Scientist: The target is a Streptomyces protein containing a DUF985 domain. Its site combines strands, loops and a little helix, and our binder is a nanobody.

Target sequence: MDHRRTRTQIKNRTPTRTLSDHSRETWEWSENFRTEGRKVNTSTDPEKPATAAALGMRRHPEGGWFVETWRAARDFHPDGYPGPRAAATAIYFLLSPGETSAWHTVRSDELWLWHRGGPLDLLLGGDGEAPDAEPAVLRLGPALESGERPQVLVPGHVWQSARPTGDREVLVSCVVAPGFDYADFRLLGNGP

Starting nanobody: EVQLQASGGGFVQPGGSLRLSCAASGSIEEFNAMGWFRQAPGKEREFVSAINWDSSGRSYYADSVKGRFTISRDNSKNTVYLQMNSLRAEDTATYYCAPVGGKGGPGSEKYWGQGTQVTVSS

Backbone model:
């Protein structure tokens, strides 16, 4: 069953989000702010896991926690990029059961490195306009004899998604080379 | 509970300037970054700019706005700003702010507020 139009995980998502409201425009930044009519659906922010606190992680808005652990000091101008990038960046990334890394692409190669916890399914959906209907599933984890791998490369522009497979949190590093920039990032169903 | 309110939009002639504000109520310091996005009628929402909320304060820009737009923040006011200079007709859109992360894209829709309209027209 396909819940996302035109994509492997097609969600019924045609974002006609909240329209603009002219009632608050054109005033001084400190004096014109008024709170009313909030439409942000909030309420279920998760408690910070002990692992995230120990590693100084910050909350990801779609679930999970991460922190940048390394940004190479040297910038360069890679071919095919819209501007300079660090040579590489690295993060810790933590997912608890029920949290996911939603379908996305990054312009650069991304190396996932498993550290501890449960196994993680990493889904690779090809390099098309949407993830493949039957994506490849690679399991990150320590059980080499069961086909798990502690390290998996996602090539640039390849759709990727991830989630824990069991009842345990999963801690990984993700290394992006050339280094991470939000301009290189594409989420399924939302433009760049 | 975090709530975000974008404001400061309006009508401006090409070449003009506007300054957008995104004020947050609630604790946004747990997120890594705050970002601006825009959506023109009939188009997908697109990334405009982001700024890290941590001590680095690193800024990011879409190519189409680099050199013309400047993102900034005031942590004491839980507010992010977007200074938009040299505006063009192509910048016409509703502008939204939201927390962002690097491993799944822009933040959840639960943080996207109403946005503020920017119209660039002679």
């Amino acid at each position: 069953m396909d819940h996302r139009r035109t994509r492997t995980q097609i969600k019924n998502r045609t974002p006609t989000r909240t329209l603009s409201d002219h009632s608050r425009e054109t005033w001084e930044w400190s004096e014109n702010f008024r709170t009313e009519g909030r439409k942000v659906n909030t309420s279920t922010d998760p408690e910070k896991p002990a692992t995230a606190a120990a590693l100084g992680m910050r909350r990801h808005p779609e679930g999970g926690w991460f922190v940048e652990t390394w940004r190479a000091a040297r910038d360069f101008h890679p071919d095919g990029y819209p501007g300079p990038r660090a040579a590489a960046t690295a993060i810790y990334f933590l997912l608890s059961p029920g949290e996911t890394s939603a379908w996305h692409t990054v312009r650069s190669d991304e190396l996932w490195l498993w550290h501890r916890g449960g196994p993680l399914d990493l889904l690779l959906g090809g390099d098309g306009e949407a993830p493949d209907a039957e994506p490849a599933v690679l399991r990150l984890g320590p059980a080499l004899e069961s086909g798990e791998r502690p390290q998996v490369l996602v090539p640039g522009h390849v759709w990727q998604s991830a989630r824990p497979t069991g009842d345990r949190e999963v801690l990984v590093s993700c290394v992006v080379a050339p280094g991470f920039d939000y301009a290189d990032f594409r989420l399924l169903g939302n433009g760049p | 509970e975090v709530q975000l309110q974008a404001s400061g939009g309006g009508f401006v002639q090409p070449g003009g300037s506007l300054r957008l504000s995104c004020a947050a109520s609630g604790s946004i310091e747990e997120f890594n970054a705050m970002g601006w996005f825009r959506q023109a009628p009939g188009k997908e929402r697109e990334f405009v700019s982001a700024i890290n909320w941590d001590s680095s304060g690193r800024s990011y820009y879409a190519d189409s706005v680099k050199g013309r737009f400047t993102i900034s923040r005031d942590n004491s006011k839980n507010t992010v700003y977007l200074q938009m200079n040299s505006l063009r007709a192509e910048d016409t859109a509703t502008y939204y702010c939201a927390p962002v992360g690097g491993k799944g894209g822009p933040g959840s829709e639960k943080y996207w507020g109403q946005g503020t309209q920017v119209t660039v027209s002679s």

How do they meet?

Colleague: The structures are modelled and the effects on binding are predicted from them, not measured. Numbering runs sequentially along each chain, with no antibody scheme. The binder's CDR1 lies along target R58 to P61, while its F47, A50, Y60 and V100 gather around target Y182. From CDR3, K103 reaches target E110 among hydrophobic side chains.

Scientist: Binder N32, in CDR1, rests against target R58 and F66. What does N32Y do?

Colleague: It is expected to reduce affinity, so the starting design remains our reference, the best so far. The tyrosine touches target F66 and E68, but the binder shifts and its K103 loses a backbone hydrogen bond to target H60. In this setting, fitting the ring may cost contacts elsewhere.

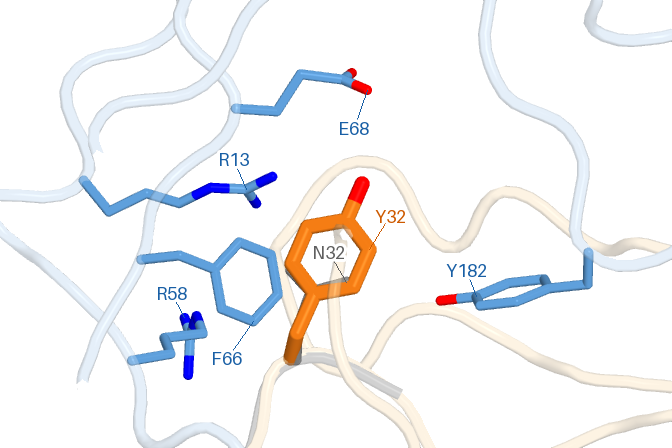
Binder N32Y, with the old side chain gray, the new one orange, and target residues including R58, F66 and E68 blue. Here and below, any dashes link polar atoms that lie close in one sampled model; the text counts only contacts that most of the models share.

Scientist: Binder K110, in CDR3, sits near another positive charge, target R59. How about K110Y?

Colleague: That is expected to hurt badly. The mutant has no reliable placement on the target, so contacts cannot explain why removing an apparent repulsion fares so poorly.

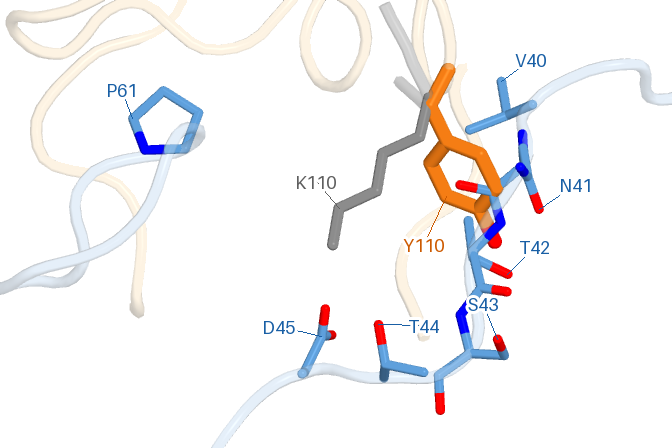
K110Y overlaid on the reference pose, near target V40 to D45 and P61.

Scientist: G101, also in CDR3, only grazes target H60, P61, F66 and Y182. What happens with G101E?

Colleague: Affinity is expected to fall sharply, and no convincing pose emerges. The loop may need glycine's small size or flexibility here.

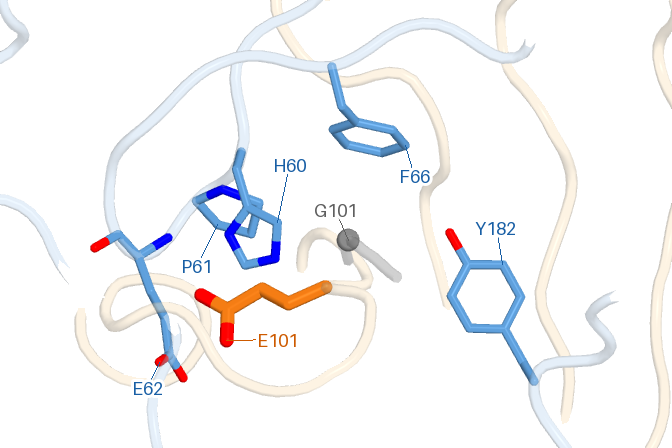
G101E overlaid on the reference pose, with target H60, P61, E62, F66 and Y182.

Scientist: Binder K103 forms a salt bridge with target E110 and lies against I91, F93, W112 and C174. And K103R?

Colleague: It is expected to hurt. Arginine keeps the salt bridge and hydrogen-bonds to target S101, H104 and Q160, but the pose moves and its contacts with target H60 and C174 go. The broader tip probably fits less well, despite the added bonds.

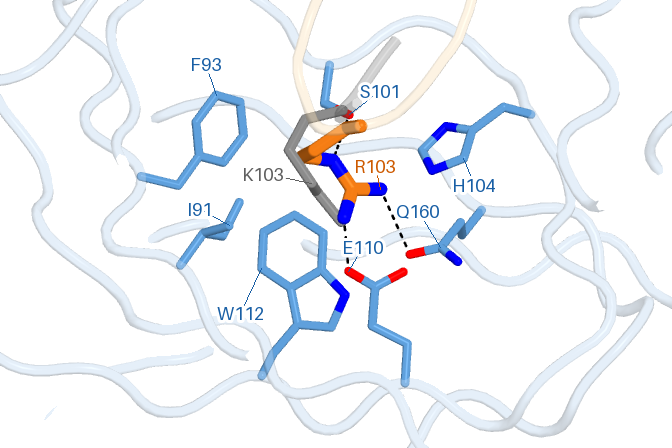
K103R among target I91, F93, H104, E110, W112 and Q160.

Scientist: In CDR1, F31 lies against target R59, H60 and P61. What about F31W?

Colleague: This mutation is expected to enhance affinity, and the mutant becomes the reference. Tryptophan contacts target R59 and P61, and its backbone bonds to target R58. As the pose adjusts, binder N32 pairs backbones with target R59, binder P99 meets target H60, and binder S108 hydrogen-bonds to target E62. These gains plausibly outweigh the hydrogen bonds lost to target R71 and H60.

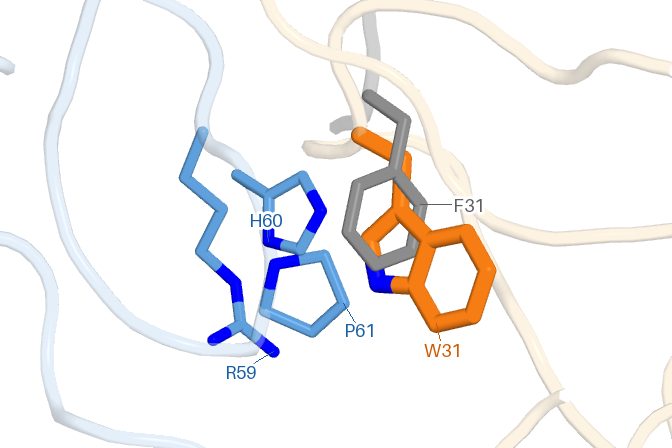
F31W beside target R59, H60 and P61.

Scientist: With W31 carried forward, take G102W. This CDR3 glycine lightly brushes target F66, F180 and F185.

Colleague: A large reduction in affinity is expected. The ring reaches target F66, T89, A90, I91, V176 and F180, but binder P99 and S108 lose their recent gains. The bulk seems to push the loop out of position.

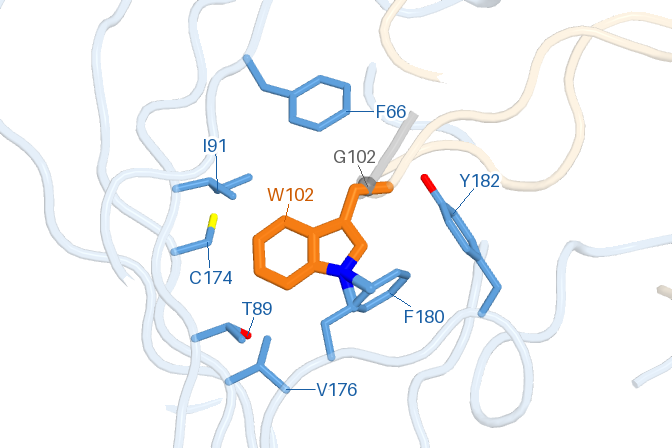
G102W with target F66, T89, I91, V176 and F180.

Scientist: Binder K103 now hydrogen-bonds to target H104 and, through its backbone, S101, while still meeting I91, F93, W112 and E110. How does K103R fare on this reference?

Colleague: Here it is expected to hurt severely. Arginine retains only target I91 and the E110 salt bridge, and the binder shifts. Positive charge alone appears insufficient.

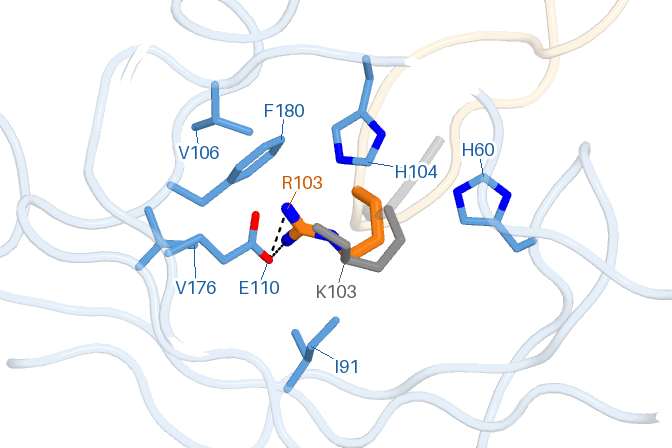
K103R with target I91, H104 and E110.

Scientist: What if K103E reverses the charge facing target E110?

Colleague: That is expected to reduce affinity greatly. Glutamate hydrogen-bonds to target T89 and touches I91, V176 and F180, but it sits near E110, probably turning attraction into repulsion.

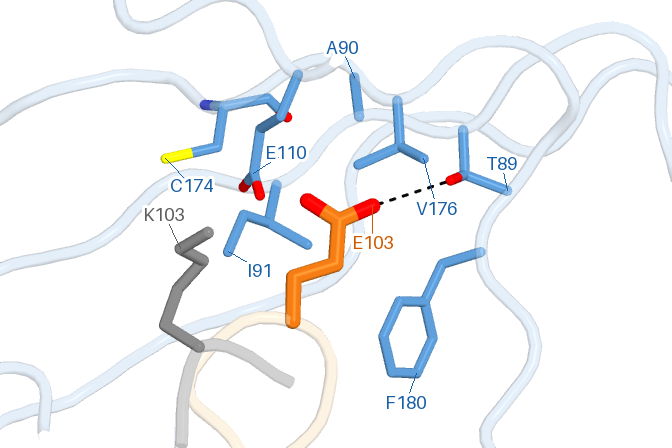
K103E with target T89, I91, E110, V176 and F180.

Scientist: And K103S, putting a short, neutral side chain in that pocket?

Colleague: It too is expected to hurt a great deal. Serine makes just a backbone hydrogen bond to target H104. It is presumably too short for the hydrophobic lining, and it cannot form the salt bridge.

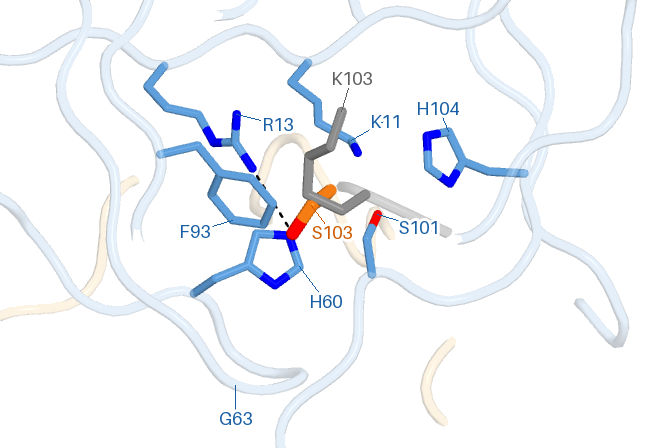
K103S near target H60, F93, S101 and H104.

Scientist: E30, in CDR1, forms a salt bridge with target K48, touches W65 and pairs backbones with R59. What comes of E30L?

Colleague: Much weaker binding is expected, with no dependable pose. Leucine cannot pair with the target's lysine, which may loosen CDR1.

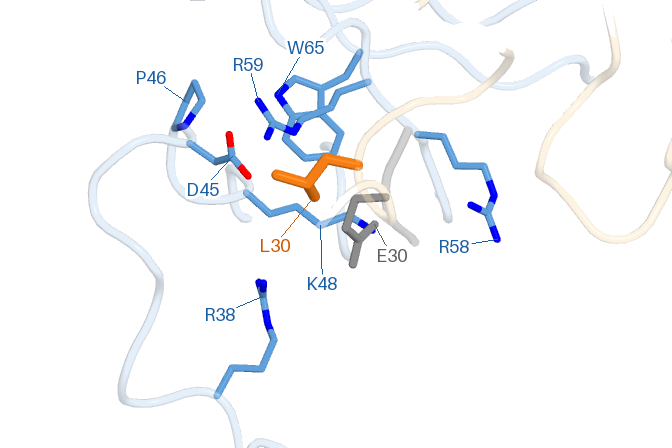
E30L overlaid on the reference pose, with target K48, R58, R59 and W65.

Scientist: Back at binder K103, between target E110 and the rings of F93 and W112, what does K103Y give?

Colleague: It is expected to reduce affinity steeply, and the mutant cannot be placed with confidence. A rigid, neutral ring likely cannot replace a flexible chain with a charged tip.

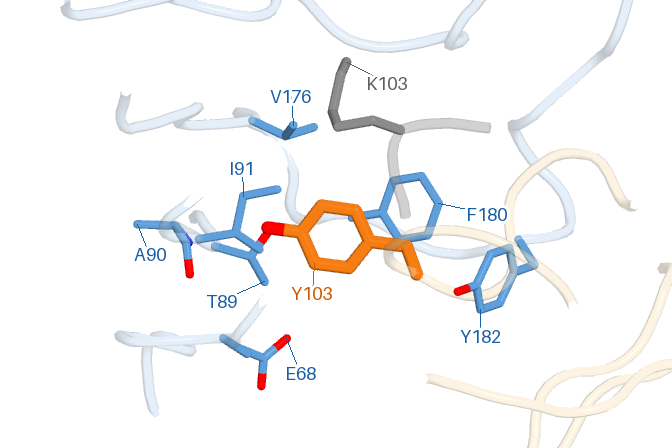
K103Y overlaid on the reference pose, near target T89, I91, V176 and F180.

Scientist: A33, in CDR1, is just within reach of target Y182. How about A33L?

Colleague: The larger residue is expected to hurt considerably. It finds no lasting target contact, while binder F47 loses target A183 and binder K103 loses its bond to target H104. There may be too little room for leucine.

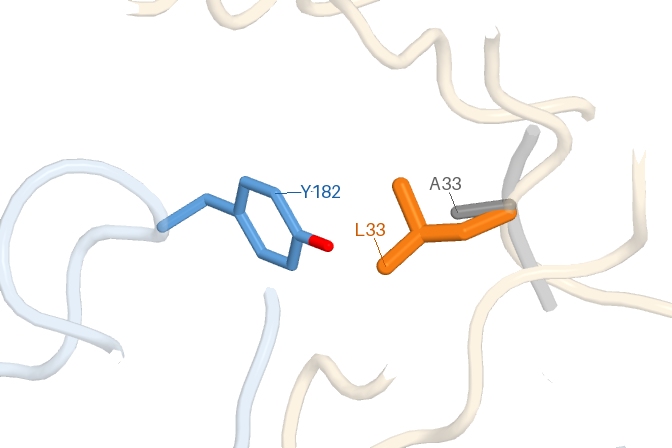
A33L near target Y182.

Scientist: Binder N32 now pairs backbones with target R59. What does N32Y do alongside W31?

Colleague: This time it is expected to help, and F31W/N32Y becomes the reference. Tyrosine keeps the backbone bond and settles against target R58 and F66. Binder R45 gains contact with target N190, and binder G101 a backbone bond to target Y182. Only F31W distinguishes this from the earlier N32Y mutant, so W31 probably positions CDR1 to accommodate the ring.

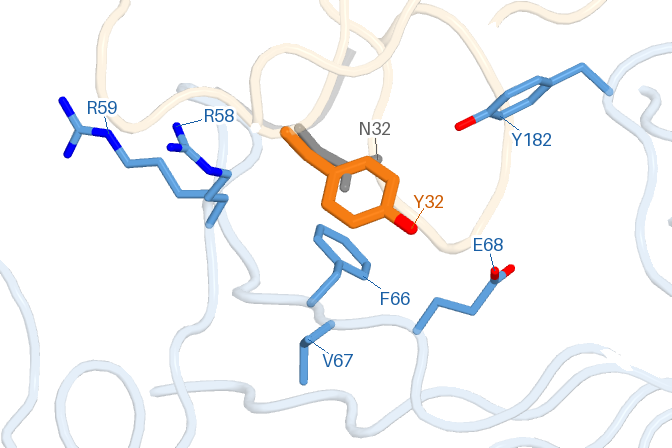
N32Y with target R58, R59, F66 and Y182.

Scientist: W53, in CDR2, makes only glancing contact with target R58. What about W53D?

Colleague: It is expected to reduce affinity markedly. Aspartate gains a salt bridge and a backbone hydrogen bond to target R58, but binder D54 leaves that arginine and binder P99 loses target H60. The new pairing apparently does not repay the rearrangement.

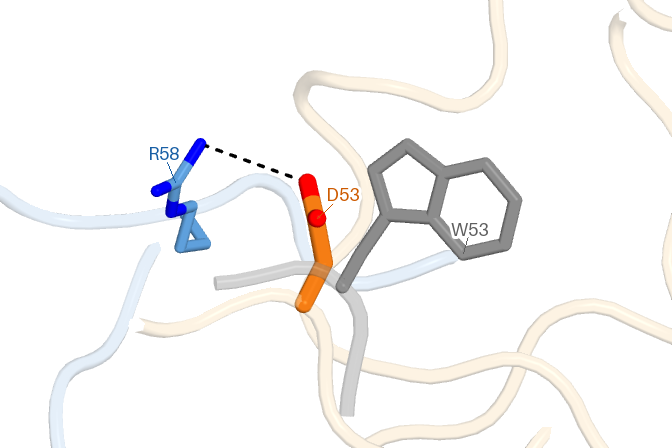
W53D beside target R58, with the previous binder overlaid on the new pose.

Scientist: V100, in CDR3, leans on target Y182. And V100D?

Colleague: A heavy loss of affinity is expected. Aspartate moves from target Y182 to H60 and P61, close to the negative E62. It likely trades a hydrophobic contact for repulsion.

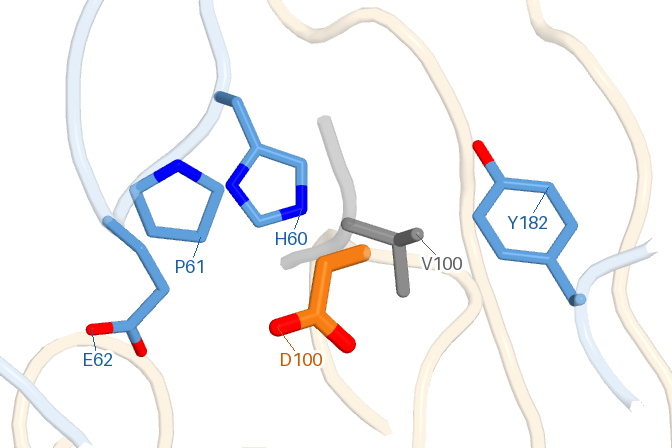
V100D with target H60, P61, E62 and Y182.

Scientist: G105, in the same loop, skims target H60 and F185. What does G105A change?

Colleague: Predicted affinity stays about the same, so the reference stands. Alanine rests on target F185, a contact that seems to add little.

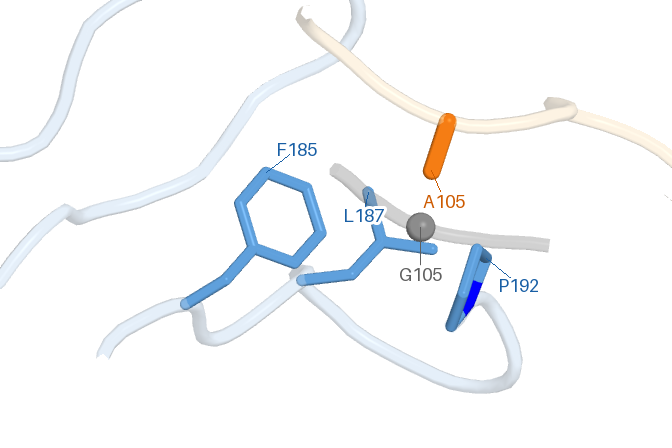
G105A near target F185, L187 and P192, with the previous binder overlaid on the new pose.

Scientist: Binder G102 now sits at the fringe of target F66, I91 and F180. How does G102A fare?

Colleague: It is expected to make little difference, and glycine is kept. The methyl group touches target F66 and I91, suggesting room for a small side chain where tryptophan is disruptive.

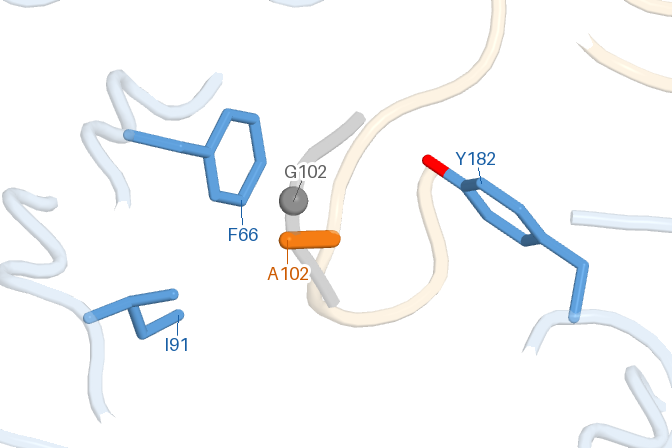
G102A with target F66, I91 and Y182.

Scientist: Which design comes out best overall?

Colleague: The F31W/N32Y mutant, which is expected to bind far better than the start and has a confidently modelled interface.

Final nanobody: EVQLQASGGGFVQPGGSLRLSCAASGSIEEWYAMGWFRQAPGKEREFVSAINWDSSGRSYYADSVKGRFTISRDNSKNTVYLQMNSLRAEDTATYYCAPVGGKGGPGSEKYWGQGTQVTVSS

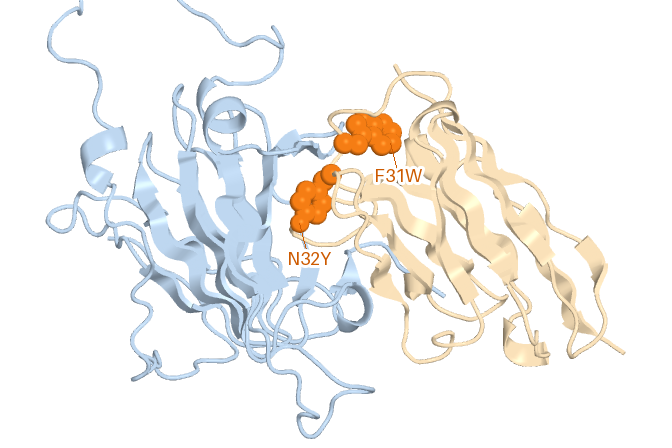
The final complex, with the target pale blue, the binder pale orange, and binder side chains W31 and Y32 as orange spheres.

Scientist: So what does this target want from a binder?

Colleague: The predictions favor lysine at binder position 103, with its chain against target I91, F93 and W112 and its charge paired with E110. Arginine, glutamate, serine and tyrosine all fare worse. In CDR1, they favor an acidic E30 facing target K48, tryptophan at 31 against target P61 and, with that tryptophan present, tyrosine at 32 against target R58 and F66. Around target Y182, the favored design keeps hydrophobic contacts from binder F47, A50, Y60 and V100.

They also favor keeping the binder's W53 and K110, although direct contacts do little to explain either. Alanine is tolerated at binder positions 102 and 105, without predicted gain. The changes to avoid are bulk at binder positions 33 and 102, and acidic side chains at 53, 100, 101 and 103.